Designing a nanobody against a HicA family toxin

The target is a HicA family toxin from Nitrosomonadales, the toxic partner in a type II toxin-antitoxin system. The binding site is largely helical. Target L12, A15, L16, V60 and L64 form a hydrophobic patch bordered by E19, K57, R61 and S65, with W21, A68 and M69 in neighbouring loops.

Target sequence: MKYCSCKEINALVKALVREGWSFCRGGKHGKLLEPSGKIVLTVPSSPSDHRAFLNFKRDVRHVLSSLAM

Starting nanobody: EVQLVESGGGLVQPGGSLRLSCAASGRTDRVLRYGWFRQAPGKGRELVASIVILVDELYYPDSVEGRFTISRDNAKRMVYLQMNSLRAEDTAVYYCAASRRLTRRYVYDYWGQGTQVTVSS

Backbone model:
């Protein structure tokens, strides 16, 4: 399934979904939900703005740091 | 599927530096995390650095933080470990590892054969 036109964002979303996260598209953007329900990330569908791409990568980085206990 | 080959190990004096290299080949497009582990005689295998591809999330345990730096060169499919201020307790066999998992810091699917690092006065 294609979650985003950006190759890197799509790869990150696919990996999280494969590892048990849920993806849903309810509004303008997709949402990734952590299995325990504590963490939700907003997924840009077409990040023509470089800032949206950087924000998503930062969000994933923070999640990975918080879960790697 | 993924082959990892370490190099750059050797004998070095305390306070010295070494740079380890890991050449990755095969189906590396599926790799999401690289790590460096070490195993000293009589001890278990220990993660000393990891990097998540695409987001550059880095991890170091306290024992090496500030002294060791993991990096990568995507074009060359190389992963590096720069080790500075080496101590006798850093003596170990060092292993490069790769994982197809994003969220599991200590779980790795592929391993190299290892390279010996000896820090001796």
């Amino acid at each position: 399934m294609k979650y985003c036109s950006c190759k890197e964002i799509n790869a990150l979303v696919k990996a999280l979904v494969r590892e048990g996260w849920s993806f849903c598209r309810g509004g303008k953007h997709g949402k990734l939900l952590e299995p325990s329900g504590k963490i939700v990330l907003t997924v840009p569908s077409s990040p023509s703005d470089h800032r949206a791409f950087l924000n998503f990568k930062r969000d994933v980085r923070h999640v990975l740091s918080s879960l790697a206990m | 599927e993924v082959q990892l080959v370490e190099s750059g190990g050797g004998l070095v004096q305390p306070g010295g530096s070494l740079r380890l290299s890991c050449a990755a080949s095969g189906r590396t497009d599926r790799v999401l995390r690289y790590g460096w582990f070490r195993q000293a005689p009589g001890k278990g295998r220990e993660l000393v650095a990891s990097i998540v591809i695409l987001v550059d999330e880095l991890y170091y345990p306290d024992s090496v933080e500030g002294r060791f730096t993991i990096s990568r060169d995507n074009a060359k499919r190389m992963v590096y470990l720069q080790m500075n201020s080496l101590r006798a307790e850093d003596t170990a066999v060092y292993y490069c590892a790769a994982s197809r998992r994003l969220t599991r810091r200590y779980v790795y699917d592929y391993w190299g054969q290892g390279t010996q690092v000896t820090v001796s006065s």

Residues are numbered sequentially along each chain, not by an antibody scheme. Every complex here is a computer model, and every binding outcome is a prediction drawn from such models, not a measurement.

The starting binder meets the site through CDR2 residues V52, L54, V55 and E57 and CDR3 residues L102, T103 and R105. Each round edits the running best and is compared with it.

Round 1 makes V55Q and L102N, and predicted affinity falls sharply. Binder V55 rests against target L12, K57 and V60, while binder L102 lies on target L12, A15, L16 and L64. The variant has no reliable pose. Polar amides are probably costly to bury on this greasy surface, though the two effects cannot be separated.

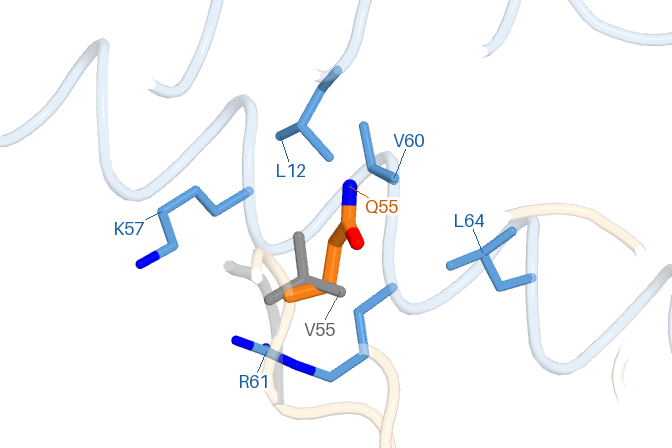
V55Q laid onto the earlier pose, with the old side chain gray, the new one orange and target L12, K57, V60, R61 and L64 blue. The close-ups each come from a single predicted structure, whose polar contacts are dashed; the text follows the consensus of the predictions, so the two can differ.

Round 2 tries R101T, which leaves predicted affinity essentially unchanged. Arginine and threonine at this CDR3 position both only graze target E19, so there seems little to lose in this pose.

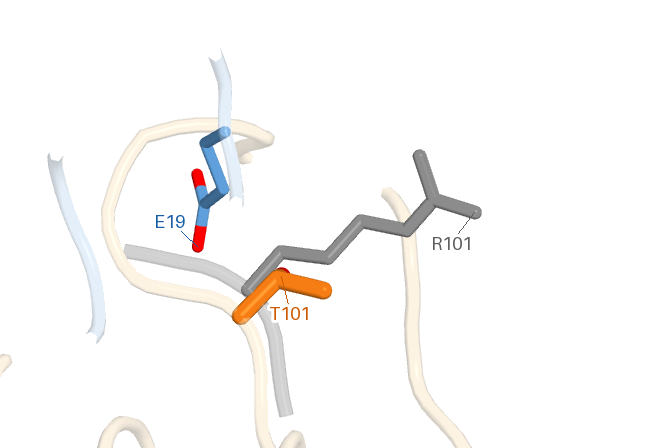
R101T beside target E19.

With L32G and L102A in round 3, predicted affinity falls steeply. Binder L32, in CDR1, only brushes target A15 and R18, whereas L102 sits in the hydrophobic patch. No dependable pose emerges. Alanine may leave the patch uncovered, and glycine may also loosen CDR1.

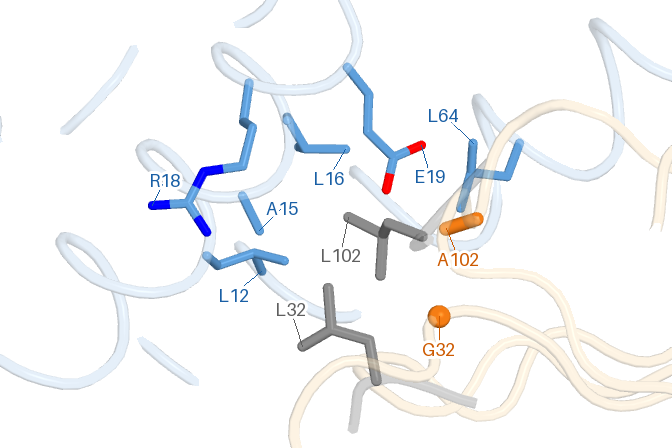
L102A and L32G with target L12, A15, L16, R18, E19 and L64.

Round 4 pairs L102W with Y106W, and predicted affinity falls a long way. Binder Y106 has only a glancing contact with target M69, and the variant cannot be placed with confidence. Tryptophan is hydrophobic, but its rigid rings may not fit the space L102 occupies.

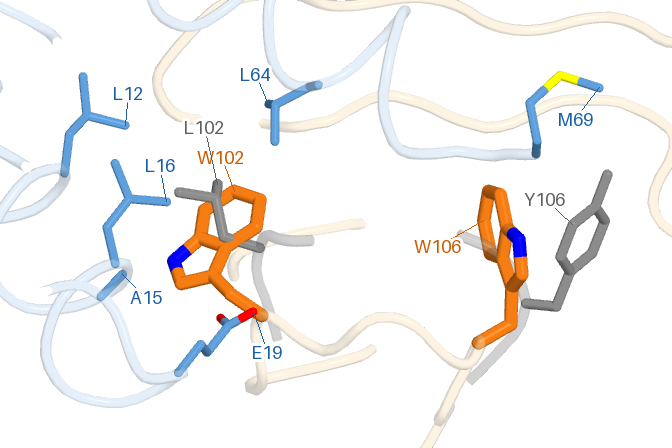
L102W and Y106W laid onto the earlier pose, near target L12, A15, L16, E19, L64 and M69.

Round 5 introduces L54V and E57D, and predicted affinity falls. Binder L54 leans on target A11 and L12, while binder E57 lies along target R61 and L64 and hydrogen bonds to S65. The new pose is uncertain. Aspartate keeps the charge but may be too short to keep those contacts, and the valine's share is unknown.

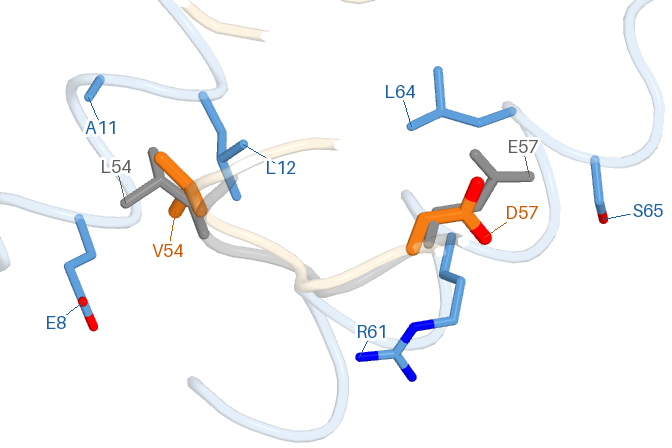
L54V and E57D with target A11, L12, R61, L64 and S65.

After D56S and R100Q in round 6, predicted affinity holds about level. Binder residue 56 skims target R61 before and after. Binder Q100 forms a backbone hydrogen bond with target R18, which R100 scarcely reached, but this brings no evident net gain.

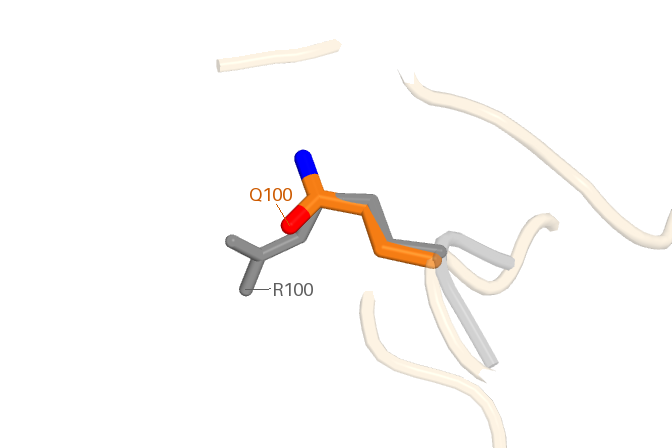
R100Q, with no target residue close enough to be drawn.

Round 7 makes L102R alone, and the fall in predicted affinity is large. No trustworthy pose remains, but this time the loss belongs to one position. A charged group is presumably a poor substitute for leucine against target L12, A15, L16 and L64.

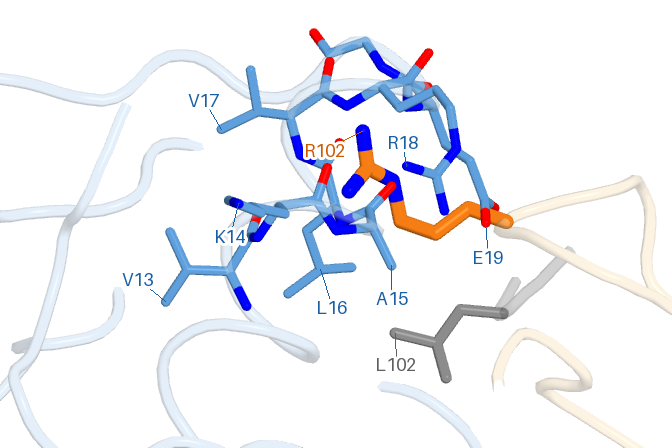
L102R laid onto the earlier pose, near target A15, L16, R18 and E19.

Round 8 tests V55W, and predicted affinity falls. The model no longer settles on a pose. Valine fits among target L12, K57 and V60 and makes a backbone hydrogen bond with R61, an arrangement that tryptophan probably crowds.

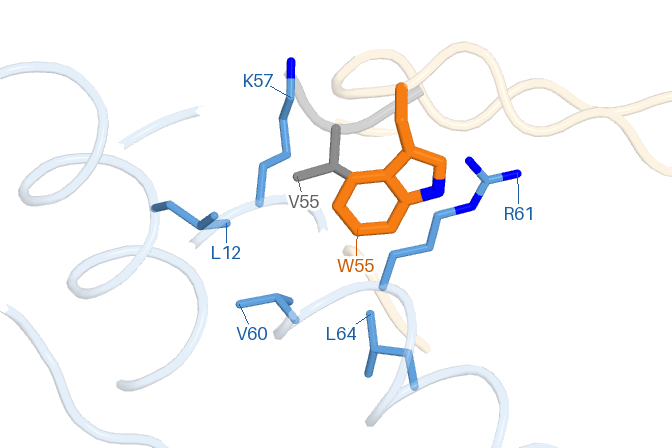
V55W with target L12, K57, V60, R61 and L64.

With L102M in round 9, predicted affinity stays about the same. Methionine keeps the packing on target L12, A15 and L16 and the backbone hydrogen bond with E19. Binder residues 102 and 57 both lose target L64, while binder D56 gains a salt bridge to target K57. A flexible, nonpolar side chain of similar size seems an adequate substitute. The starting design remains the running best.

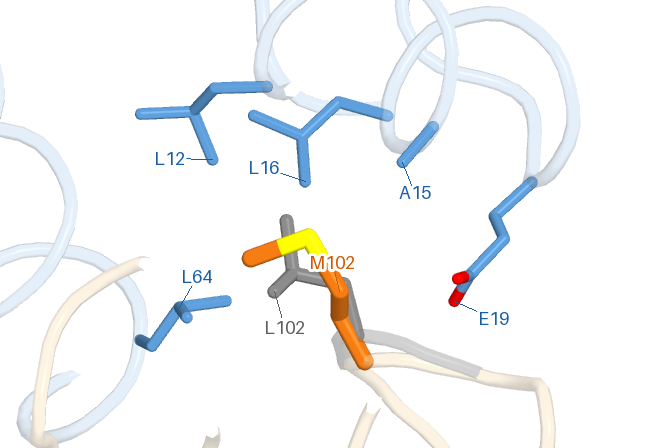
L102M with target L12, A15, L16, E19 and L64.

Round 10 makes E57Y, and predicted affinity rises. Tyrosine keeps glutamate's packing on target R61 and L64, extends it to S65 and M69, and trades the hydrogen bond with S65 for one with the M69 backbone. A broad ring with a polar tip plausibly suits this partly polar rim. The pose also shifts. Binder L102 leaves target A15, L16 and L64 for E19, binder L32 packs on E19 too, and binder R101 forms a salt bridge with it. E57Y is carried forward.

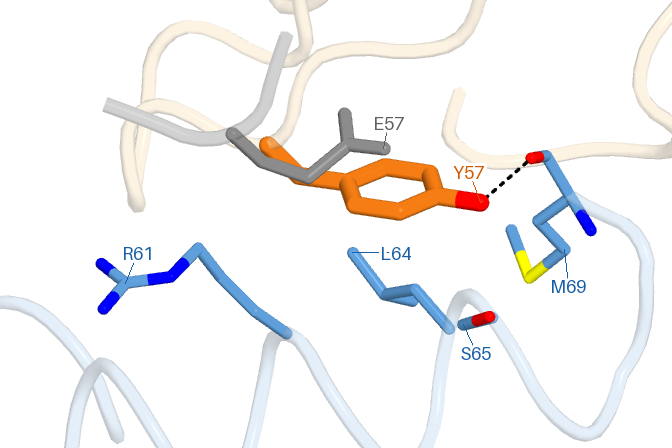
E57Y with target R61, L64, S65 and M69.

Round 11 combines L32F and L102F, and predicted affinity falls. Both phenylalanines keep contact with target E19, and binder F102 also reaches target W21, L64 and M69. However, the salt bridge from binder R101 to E19 disappears. That loss may outweigh both the added packing and the relief of a like-charge encounter between binder R30 and target R18.

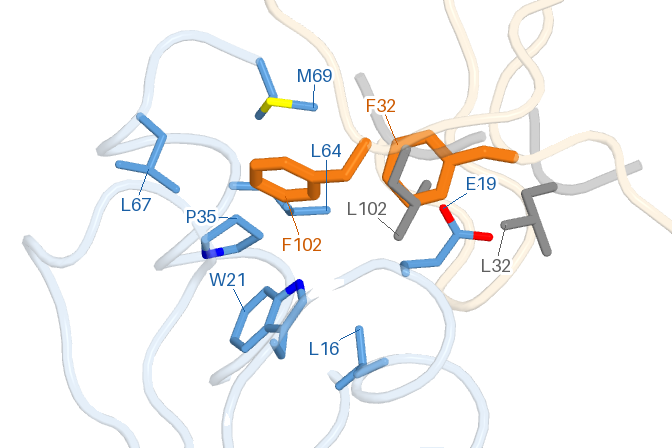
L102F and L32F with target L16, E19, W21, L64 and M69.

Y57Q and L102Y come together in round 12, and predicted affinity falls heavily. The variant has no convincing pose. Glutamine removes the binder ring that spans target R61, L64, S65 and M69, while tyrosine puts a bulky ring where L102 meets target E19. Either could be responsible.

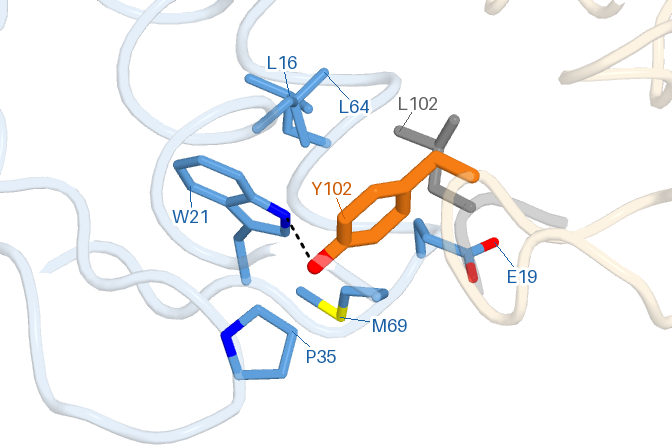
L102Y with target L16, E19, W21, L64 and M69.

Round 13 brings L54A and V55L, and predicted affinity rises. Binder residue 54 gives up its packing on target L12 and A15. Binder L55 keeps valine's hold on target L12, K57 and V60 and the backbone hydrogen bond with R61, though not the packing on R61. Binder L102 returns to target L12 and A15, binder R101 packs against target E19, and the R30 to R18 repulsion disappears, while binder L32 and V52 lose contacts. Trimming one side chain while enlarging its neighbour may seat both loops better, but neither edit is tested alone. Both join the running best.

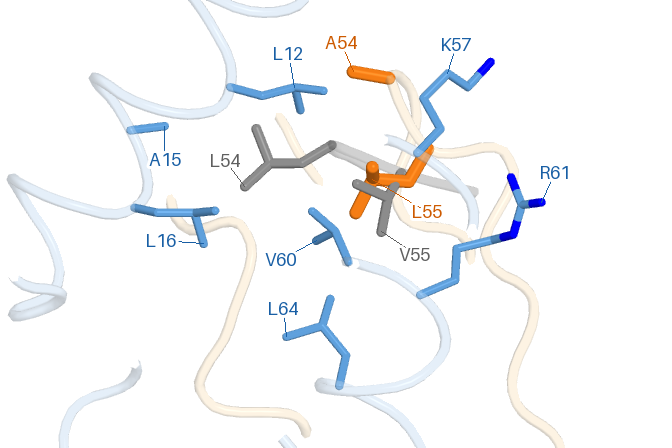
V55L and L54A with target L12, A15, L16, K57, V60, R61 and L64.

Round 14 applies L55Q and R104L, and predicted affinity falls markedly, leaving no credible pose. Binder R104 hardly meets target M69, whereas L55 is set against target L12, K57 and V60. As in round 1, glutamine at 55 is a likely culprit, although again it is not isolated.

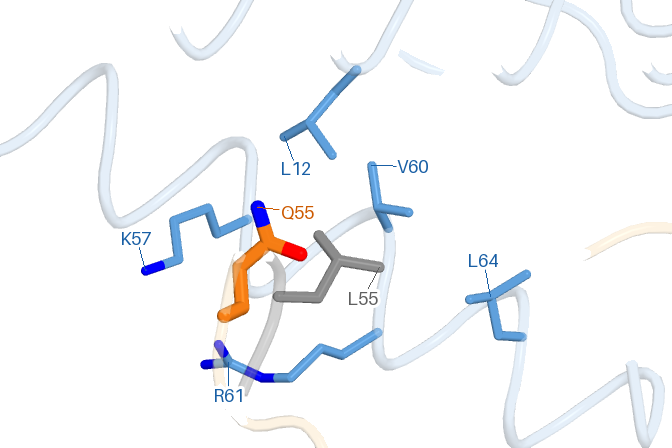
L55Q laid onto the earlier pose, near target L12, K57, V60, R61 and L64.

For D56P and L102V in round 15, predicted affinity falls substantially. By now binder D56 forms a salt bridge with target K57, which proline loses, making a backbone hydrogen bond with R61 instead. Binder V102 keeps target L12, L16 and the bond to E19 but misses A15, and binder T103 loses target M69. The missing charge, a stiffer CDR2 and thinner packing could all contribute.

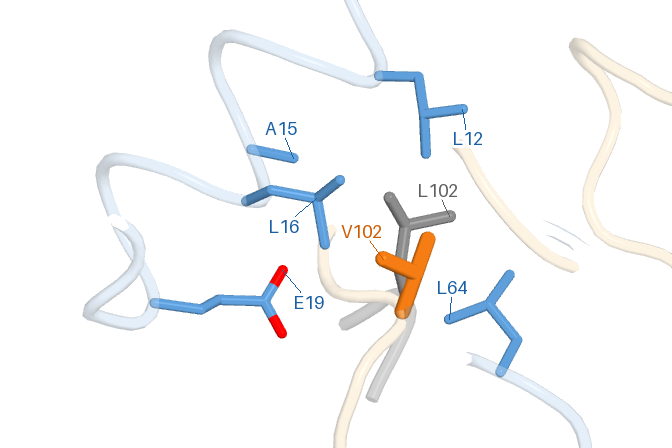
L102V with target L12, A15, L16, E19 and L64.

Round 16 makes V52T and R104G, and predicted affinity rises. Binder residue 52 has no lasting target contact in either form, so contacts reveal nothing about its role. Where R104 only brushed target M69, G104 makes a backbone-to-backbone hydrogen bond with it. Binder T103 also shifts its packing from target E19 to L64. Glycine's flexibility may let CDR3 approach more closely, though the credit belongs to the pair. Both edits are kept.

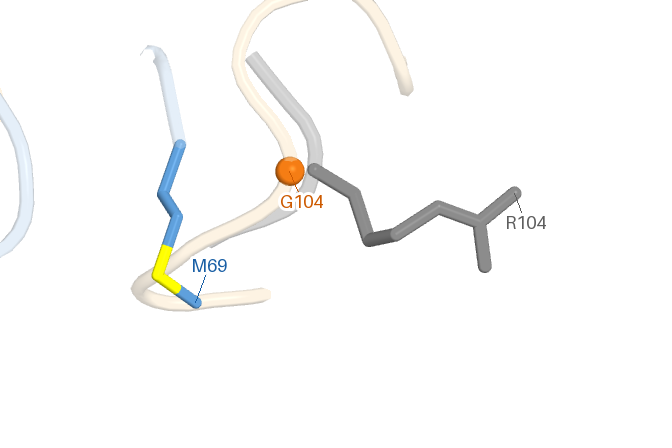
R104G beside target M69.

The best design overall carries V52T, L54A, V55L, E57Y and R104G. Its predicted affinity is far above that of the start, and its interface is modelled with confidence.

Final nanobody: EVQLVESGGGLVQPGGSLRLSCAASGRTDRVLRYGWFRQAPGKGRELVASITIALDYLYYPDSVEGRFTISRDNAKRMVYLQMNSLRAEDTAVYYCAASRRLTGRYVYDYWGQGTQVTVSS

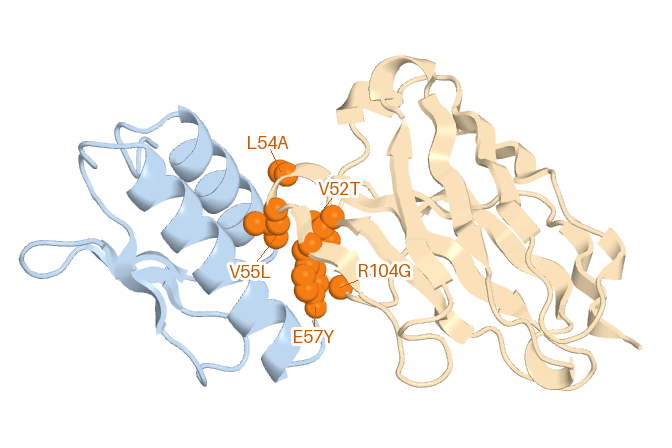
The final complex, with the target pale blue, the binder pale orange and the side chains that differ from the start as orange spheres.

The predictions favor medium-sized, nonpolar side chains at two binder positions. At 55, leucine or valine covers target L12, K57 and V60, with leucine appearing alongside a small residue at 54. At 102, leucine covers target L12 and L16, and methionine is tolerated in the starting design.

Around this core, the models favor tyrosine at binder 57, lying along target R61, L64 and S65. In the final pose, binder D56 pairs with target K57, and binder R101 with target E19, although variants lacking these charges hold level in the starting pose. Binder L102 and T103 hydrogen bond to E19, while G104 and R105 bond backbone to backbone with target M69.

The clearest things to avoid are tryptophan at binder 55 and arginine at 102, each of which lowers predicted affinity alone. Evidence from paired edits also argues against glutamine at 55, proline at 56, aspartate or glutamine at 57, and small, polar or aromatic residues at 102.